# Tuning a nanobody against a Hyalangium DUF5666 protein

The target is a DUF5666 domain-containing protein from Hyalangium.

Target sequence: MGTLGLVSMPALAQEPPAEVRSLREVSGPITAVNLRGGTVTVELEQANERVELRVDGDTTIFLPGRTGHLADLKAGQRVRAAYEPRERIWVAQWIELLEP

Starting nanobody, numbered sequentially along the chain: QVQLVESGGGLVQAGGSLRLSCAASGFTGSIAPAYWYRQAPGKEREWVAAINFNGDATRYADSVKGRFTISRDNAKNTVYLQMNSLKPEDTAVYYCNVHLRVGVGLIESYWGQGTQVTVSA

Modelled complex:
């Protein structure tokens, strides 16, 4: 049982941190795009809820065959998006247009 | 247990090329968007490239446009970075970052351990 050697184990390497972050993925129609405020609101049809996501310079917007900007998104389009849930500001990590 | 294995780094002369690979294993979902980042000594980690799930949409940092190409092989769960016309300024540790769908509405973002790229003048 539990017989541990007295030989020191080597210390774990302290090189670049490997980290895992949990994100939420949502999908549904866009209900609002706020270009000045830098946000997009997505409706979760099954939950009758809306998620307002901030879009910033680190957000990747994937369009068919290219990347784009918030101005390329419009209400009524269907998207999927991933964001990190935080207390006050939910920043989208990426948004992908599902329907042209 | 999810594992990311980065490879393909090394020492190369300016003007040369390298191809980095980032292979993901140990999961039952799919790779969603994937990214390459780099961190030079004494500098903050910076984004380099992004690719969507299908591989048809890519984006690059201005400093690497026209020289670097991100691609993926979903059958092998591998993301690549082809680096051409390398400059000493490209010297850094390169990290892959992959997003994995691991459940309904749940994505986990994983980082590799990094691979060193050194470009000599």
């Amino acid at each position: 049982m539990g017989t541990l050697g007295l030989v020191s184990m080597p210390a774990l390497a302290q090189e670049p941190p490997a980290e895992v972050r949990s994100l939420r993925e949502v999908s549904g129609p866009i209900t609002a795009v706020n270009l000045r405020g830098g946000t997009v609101t997505v409706e979760l049809e099954q939950a009758n809820e809306r998620v307002e996501l901030r879009v910033d310079g680190d957000t990747t917007i994937f369009l068919p065959g290219r990347t784009g900007h918030l101005a390329d998104l419009k209400a009524g389009q269907r998207v999927r998006a991933a964001y990190e849930p935080r207390e006050r500001i939910w920043v989208a990590q990426w948004i992908e247009l599902l329907e042209p | 247990q999810v594992q990311l294995v980065e490879s393909g780094g090394g020492l190369v002369q300016a003007g040369g090329s390298l191809r980095l690979s980032c292979a993901a294993s140990g999961f039952t979902g799919s790779i969603a968007p994937a990214y390459w980042y780099r961190q030079a000594p004494g500098k903050e980690r910076e984004w380099v490239a992004a690719i969507n799930f299908n591989g048809d949409a890519t984006r690059y940092a201005d400093s690497v446009k026209g020289r670097f190409t991100i691609s993926r092989d979903n059958a092998k769960n591998t993301v690549y970075l082809q680096m051409n016309s390398l400059k000493p300024e490209d010297t850094a540790v390169y990290y892959c970052n992959v997003h994995l769908r691991v459940g309904v509405g749940l994505i986990e973002s994983y980082w590799g351990q990094g691979t060193q790229v050194t470009v000599s003048a």

All structures and shifts in binding described here come from computation, not experiment.

## 1. What does Tyr110→Leu do in CDR3?

The binder's Tyr110 rests against the target's Val20. Swapping it for leucine is predicted to be harmless, and the starting design remains the running best. Leucine reaches the same valine, so this greasy contact apparently needs no aromatic ring.

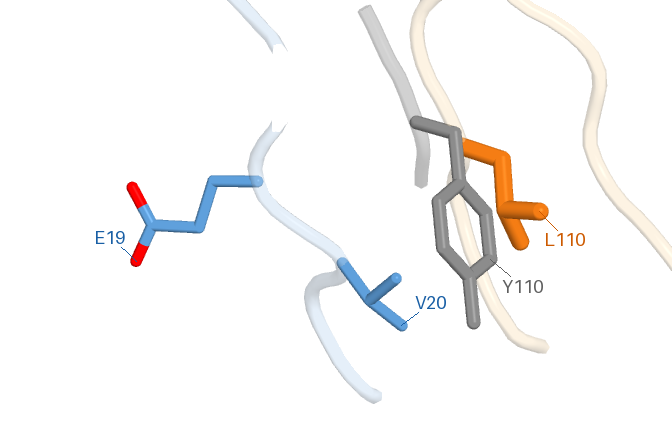
Tyr110→Leu beside the target's Glu19 and Val20, with the old side chain gray, the new one orange and target residues blue. These views use one predicted model apiece and draw its polar contacts as dashes; the discussion ignores those that don't recur across predictions.

## 2. How do Arg101→Asp and Tyr110→Val fare?

In CDR3, Arg101 forms a salt bridge with the target's Glu25 but sits near its like-charged Arg80, while Tyr110 meets its Val20. The calculation neither favors nor disfavors the pair, and the running best stands. Asp101 now pairs with Arg80 and has Glu25 as its like-charged neighbor, plausibly an even trade. Val110 keeps the Val20 contact.

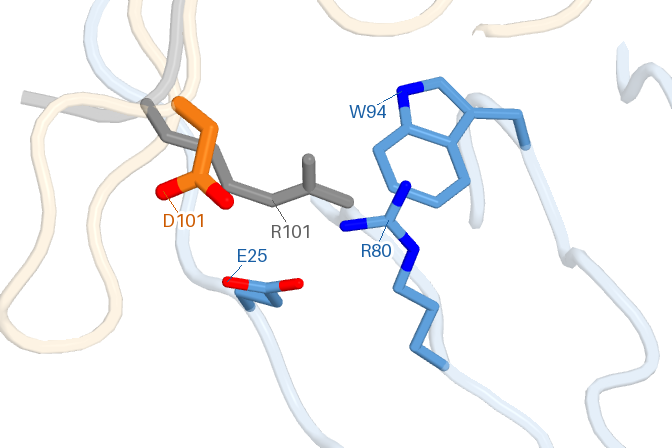
Arg101→Asp with the target's Glu25, Arg80 and Trp94.

## 3. What happens with Arg59→Tyr and Arg101→Tyr?

Arg59 in CDR2 lies against the target's Thr67, and Arg101 pairs with its Glu25. Together the tyrosines are predicted to be harmful and are dropped. Tyr59 still meets Thr67, but Tyr101 offers Glu25 a hydrogen bond in place of a salt bridge. The binder's Asp56 also loses its hydrogen bond to the backbone of target Gly65. Either change could be responsible.

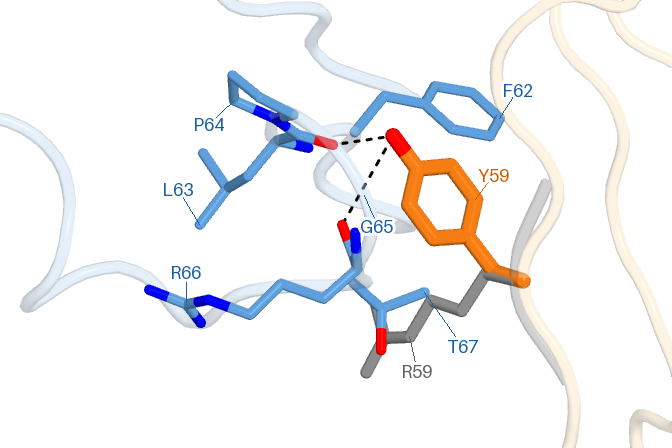
Arg59→Tyr near the target's Phe62, Gly65 and Thr67, with the old binder overlaid on the new pose.

## 4. What comes of Tyr35→Arg in CDR1?

Tyr35 only grazes the target's Thr60, Phe62, Gln93 and Trp94. The calculation disfavors arginine here, so tyrosine stays. Arg35 does lean on Gln93 and hydrogen-bond to its backbone, but placing a charge beside two aromatic rings may cost more than that bond repays.

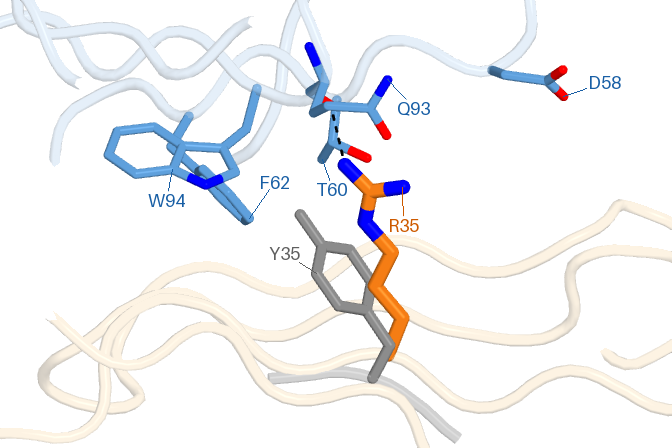
Tyr35→Arg among the target's Thr60, Phe62, Gln93 and Trp94.

## 5. And Tyr35→Phe?

This change removes just the hydroxyl from the ring that skims the target's Thr60, Phe62, Gln93 and Trp94. It is predicted to be helpful and joins the running best.

Phe35 settles against Trp94, suggesting that this spot prefers a ring with no polar tip. CDR2 adjusts too: binder Arg59 gains contact with target Thr60 and a hydrogen bond to the backbone of target Gly57. The backbone of binder Thr58 bonds to target Thr67, while binder Asp56 gives up its bond to target Gly65.

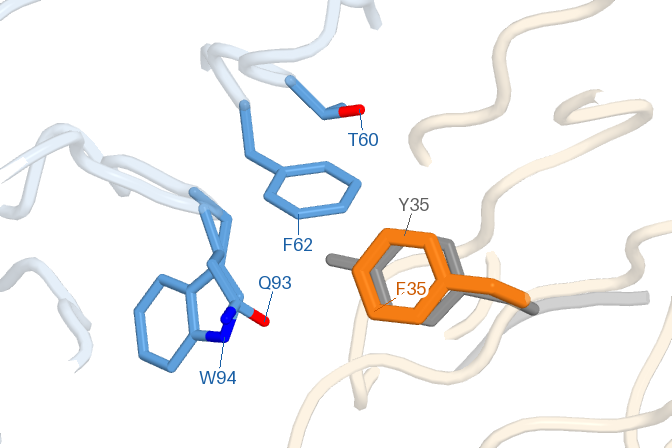
Tyr35→Phe with the target's Thr60, Phe62, Gln93 and Trp94.

## 6. What does Ile107→Val do?

Ile107 in CDR3 pairs its backbone with the target's Leu23 and nestles against Leu23, Glu25 and Trp94. Trimming it to valine is disfavored by the calculation and is not kept. The backbone bond survives, but the Trp94 contact goes, probably because valine is one carbon too short.

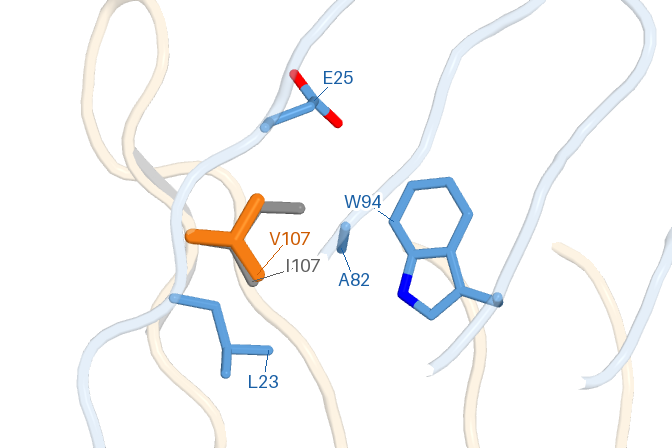
Ile107→Val with the target's Leu23, Glu25, Ala82 and Trp94.

## 7. How do Phe35→Tyr and Asn52→Ser play out?

Phe35 sits on the target's Trp94, and Asn52 in CDR2 touches its Phe62. The combination is predicted to be harmful, leaving the running best unchanged. Ser52 still reaches Phe62, but Tyr35 only brushes Trp94, and binder Arg59 loses contacts with target Gly57 and Thr60. This largely reverses trial 5, so the hydroxyl is a likely cause, though serine may contribute.

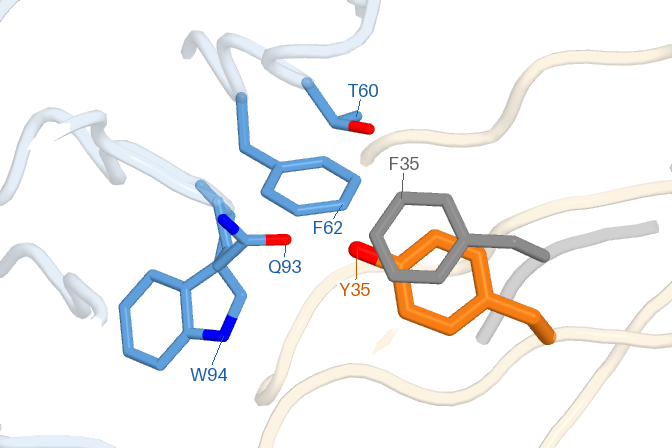
Phe35→Tyr near the target's Thr60, Phe62, Gln93 and Trp94.

## 8. What about Ala57→Gly with Gly105→Asp?

Ala57 in CDR2 touches the target's Arg66, while Gly105 in CDR3 makes backbone hydrogen bonds to its Arg24 and Glu25. The calculation strongly disfavors this pair, and it is discarded. Asp105 keeps both bonds, but the binder's Gly57 hardly reaches Arg66, and its Arg59 and Arg101 lose contacts. Removing the methyl may loosen CDR2, or aspartate may strain a backbone shape suited to glycine.

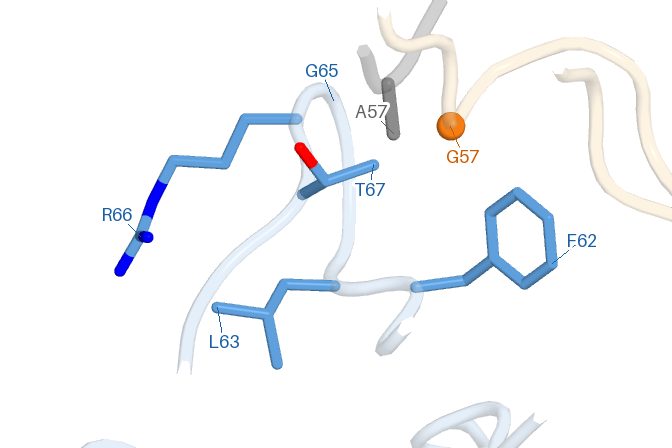
Ala57→Gly beside the target's Phe62, Gly65, Arg66 and Thr67.

## 9. What follows from Ala32→Trp and Pro33→Trp?

In CDR1, Ala32 is just within reach of the target's Trp94, and Pro33 fits against its Phe62 and Trp94. The double change is predicted to be very harmful and is set aside. The binder can no longer be placed reliably, so its contacts are unknown. Two bulky rings may simply not fit here.

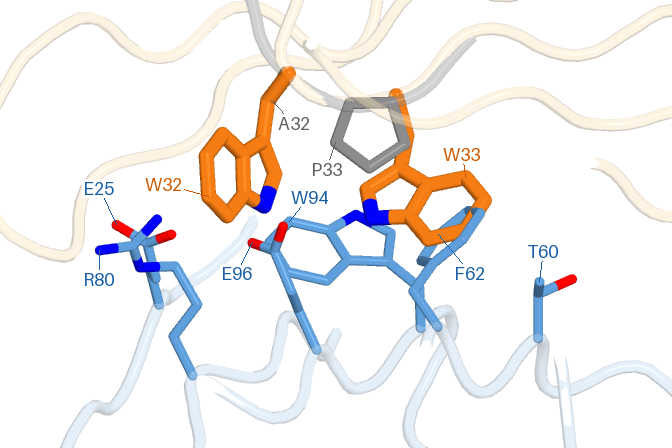
Ala32→Trp and Pro33→Trp overlaid on the earlier design's pose, near the target's Phe62, Trp94 and Glu96.

## 10. How does His99→Tyr fare?

His99 in CDR3 hydrogen-bonds to the target's Trp94. Tyrosine is heavily disfavored by the calculation, so histidine remains. Tyr99 presses against the target's Leu23, Gln93 and Trp94 without that bond, and binder Phe35 loses its hold on Trp94. The larger ring seems to disturb a close fit.

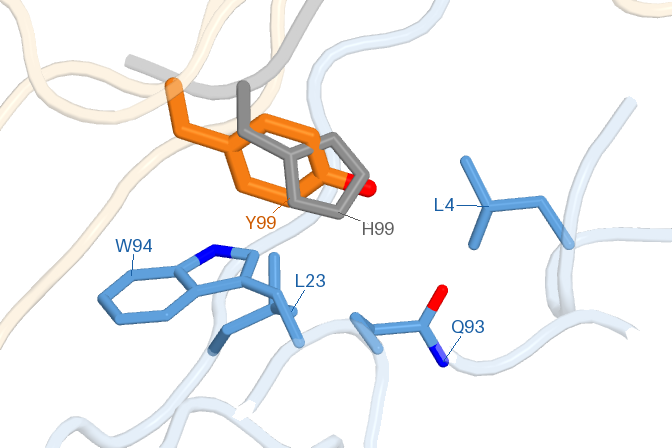
His99→Tyr with the target's Leu23, Gln93 and Trp94.

## 11. What do Arg101→Tyr and Tyr110→Arg do together?

Arg101 makes the salt bridge to the target's Glu25, and Tyr110 covers its Val20. These changes are predicted to be harmful and are not carried forward. Arg110 still touches Val20, while Tyr101 hydrogen-bonds to Glu25. The lost salt bridge, shared with trial 3, is a suspect, but tyrosine is never tried alone here, and a charge beside Val20 could also hurt.

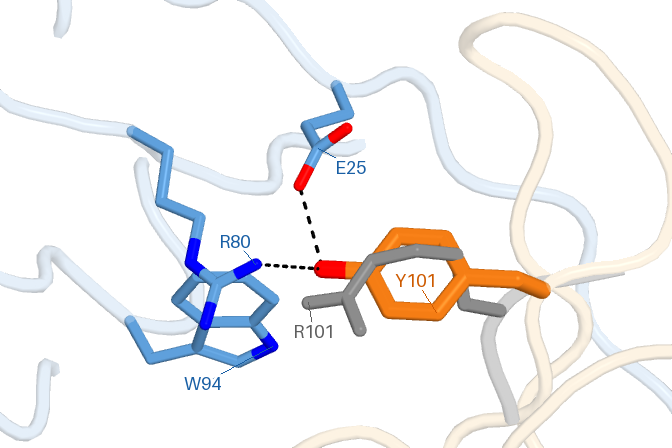
Arg101→Tyr with the target's Glu25, Arg80 and Trp94.

## 12. What is the effect of Phe35→Tyr with Ile107→Asp?

Both original residues touch the target's Trp94, and Ile107 also meets its Leu23 and Glu25. The calculation disfavors the pair by a wide margin, and the running best holds. Tyr35 again makes only glancing contact. Asp107 keeps the backbone bond but loses the nonpolar contacts with Leu23 and Trp94, and its charge probably repels Glu25.

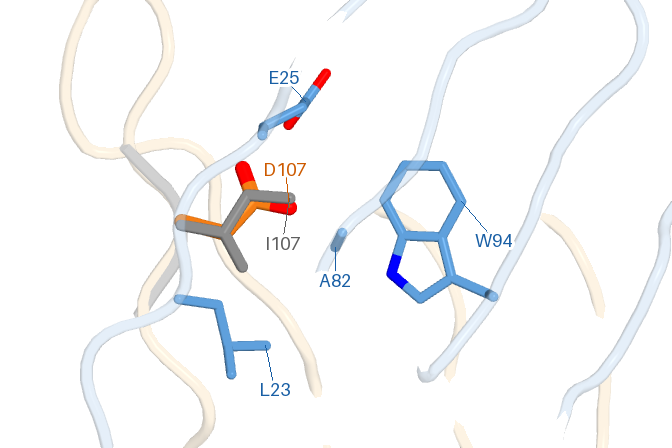
Ile107→Asp among the target's Leu23, Glu25, Ala82 and Trp94.

## 13. What happens with Pro33→Asp?

Pro33 lies against the target's Phe62 and Trp94. Aspartate is predicted to be very harmful and is rejected. As in trial 9, no dependable binding arrangement emerges. Proline likely supplies a compact nonpolar surface and a stiff backbone, and aspartate offers neither.

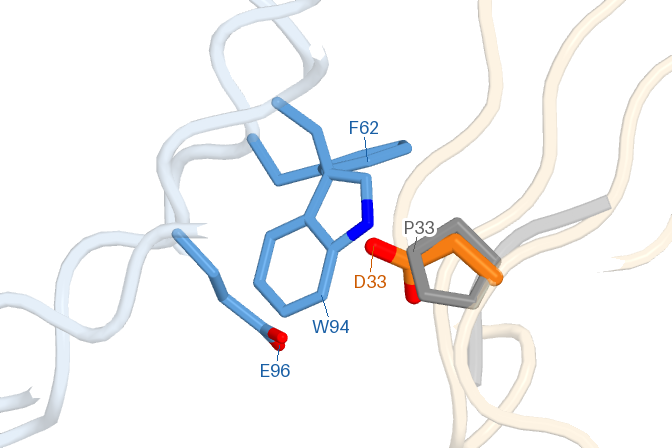
Pro33→Asp near the target's Phe62, Trp94 and Glu96.

## 14. What does Ile51→Met do in CDR2?

Ile51 has only marginal contact with the target's Phe62. Methionine is strongly disfavored by the calculation, so isoleucine stays. Met51 is just as peripheral, and its own contacts do not explain the result. Binder Arg59 loses contacts with target Gly57 and Thr60, hinting at an indirect effect on the loop.

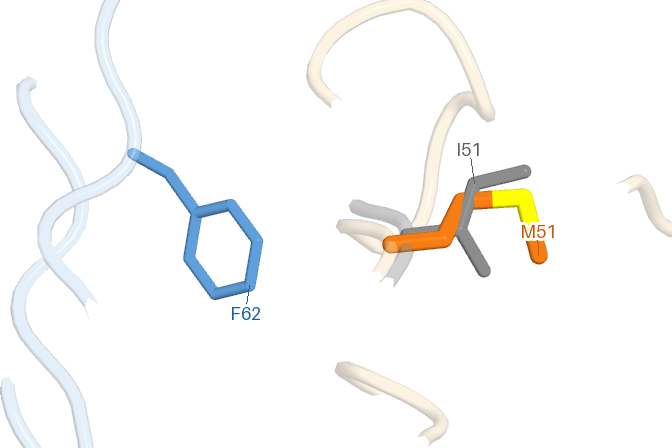
Ile51→Met near the target's Phe62.

## 15. How do Arg59→Thr and Ile107→Phe turn out?

Arg59 hydrogen-bonds to the target's Thr60 and the backbone of its Gly57 and Thr59, and touches its Thr67. Ile107 meets the target's Leu23, Glu25 and Trp94. The pair is predicted to be very harmful and is dropped.

Threonine keeps only the Thr67 contact. Phe107 retains isoleucine's partners, but binder Phe35 comes away from Trp94. Lost hydrogen bonds and crowding could both contribute.

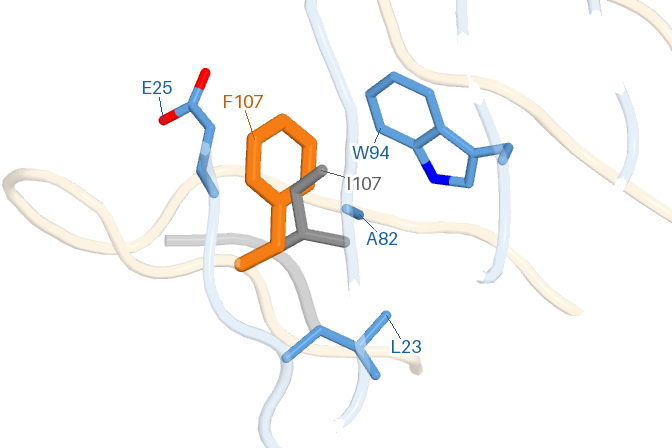
Ile107→Phe with the target's Leu23, Glu25, Ala82 and Trp94.

## 16. What comes of Asn52→Val and Arg59→Leu?

Asn52 touches the target's Phe62, while Arg59 bonds to its Gly57, Thr59 and Thr60. The calculation comes down heavily against the pair, and neither is kept. The binder shifts position: Val52 meets target Glu96, Leu59 meets Phe62, and binder Pro33 loses that ring. Leucine cannot make arginine's hydrogen bonds, which may leave CDR2 unanchored, though valine's share is unknown.

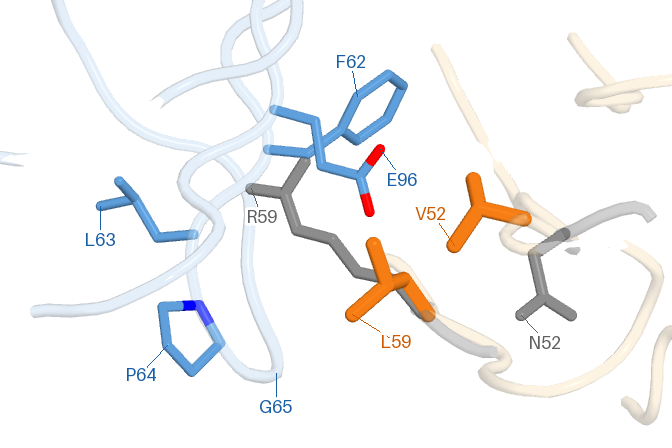
Asn52→Val and Arg59→Leu near the target's Phe62, Gly65 and Glu96, with the old binder overlaid on the new pose.

## 17. What about Ile51→Val with Glu108→His?

Ile51 skims the target's Phe62, and Glu108 in CDR3 rests on its Val20. The calculation favors these changes, and both enter the running best.

Val51 remains peripheral, while His108 touches target Ser22 as well as Val20. The binder's Val2 and Gln3 gain contacts with target Pro17 and Glu15. Removing a negative charge near this glutamate-rich stretch may help, as may a compact branched residue at 51, but the two effects cannot be separated.

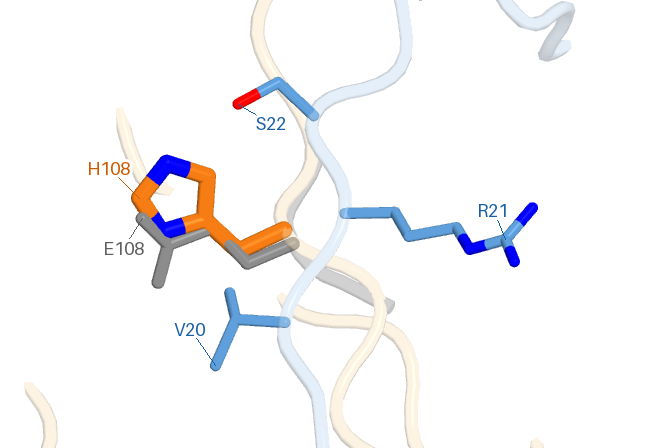
Glu108→His beside the target's Val20, Arg21 and Ser22.

## 18. How do Asn52→Tyr and Ala57→Pro fare?

In CDR2, Asn52 touches the target's Phe62 and Ala57 its Arg66. The pair is predicted to be helpful and becomes part of the running best.

Tyr52 spans the target's Phe62 and Glu96, hydrogen-bonding to the latter. Pro57 fits against its Phe62, Gly65, Arg66 and Thr67, although binder Thr58 loses its backbone bond to Thr67. Broader coverage of Phe62 and a stiffer loop are plausible reasons, with neither change tested alone.

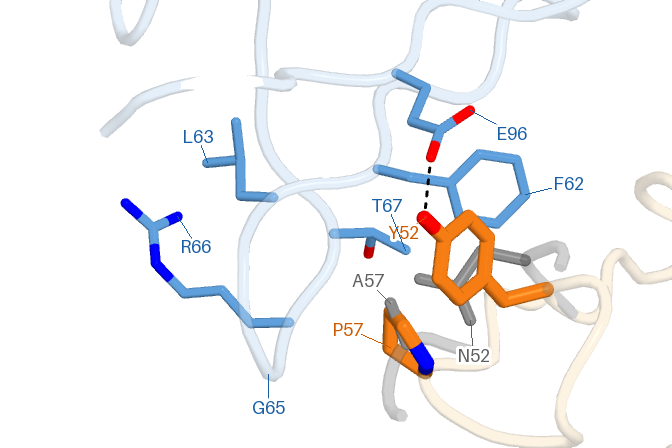
Asn52→Tyr and Ala57→Pro with the target's Phe62, Gly65, Arg66, Thr67 and Glu96.

## What does this target want from a binder?

The best design overall carries Tyr35→Phe, Ile51→Val, Asn52→Tyr, Ala57→Pro and Glu108→His. The calculation strongly favors it over the start and models its interface with confidence.

Its sequence: QVQLVESGGGLVQAGGSLRLSCAASGFTGSIAPAFWYRQAPGKEREWVAAVYFNGDPTRYADSVKGRFTISRDNAKNTVYLQMNSLKPEDTAVYYCNVHLRVGVGLIHSYWGQGTQVTVSA

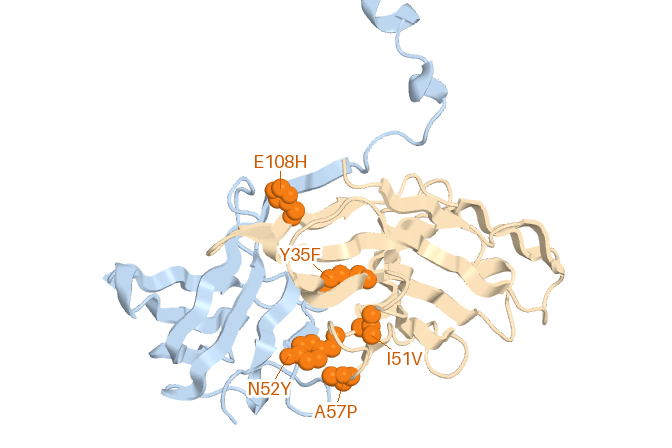
The final complex, with the target pale blue, the binder pale orange and side chains that differ from the start as orange spheres.

The predictions favor closely fitted nonpolar side chains around the target's Phe62 and Trp94: binder Pro33, Phe35 and Ile107, with His99 supplying a hydrogen bond. In CDR2, they favor Tyr52 and Pro57 together, and the long, polar Arg59 reaching target Gly57, Thr59 and Thr60. Val51 and His108 are likewise favored as a pair.

The binder's Gly105, Ile107, Ser109 and Trp111 pair their backbones with the target strand from Glu19 to Glu25. Nearby there is more freedom: position 110 accepts tyrosine, leucine or valine, and position 101 appears to take either charge, given a salt bridge to target Glu25 or Arg80.

The predictions argue against aspartate at binder position 33, arginine or tyrosine at 35, methionine at 51, tyrosine at 99 and valine at 107. From paired changes, and so less certainly, they also discourage bulk at 32 and 33, a neutral residue at 101, an acid or ring at 107, the two changes Ala57→Gly and Gly105→Asp together, and replacing Arg59.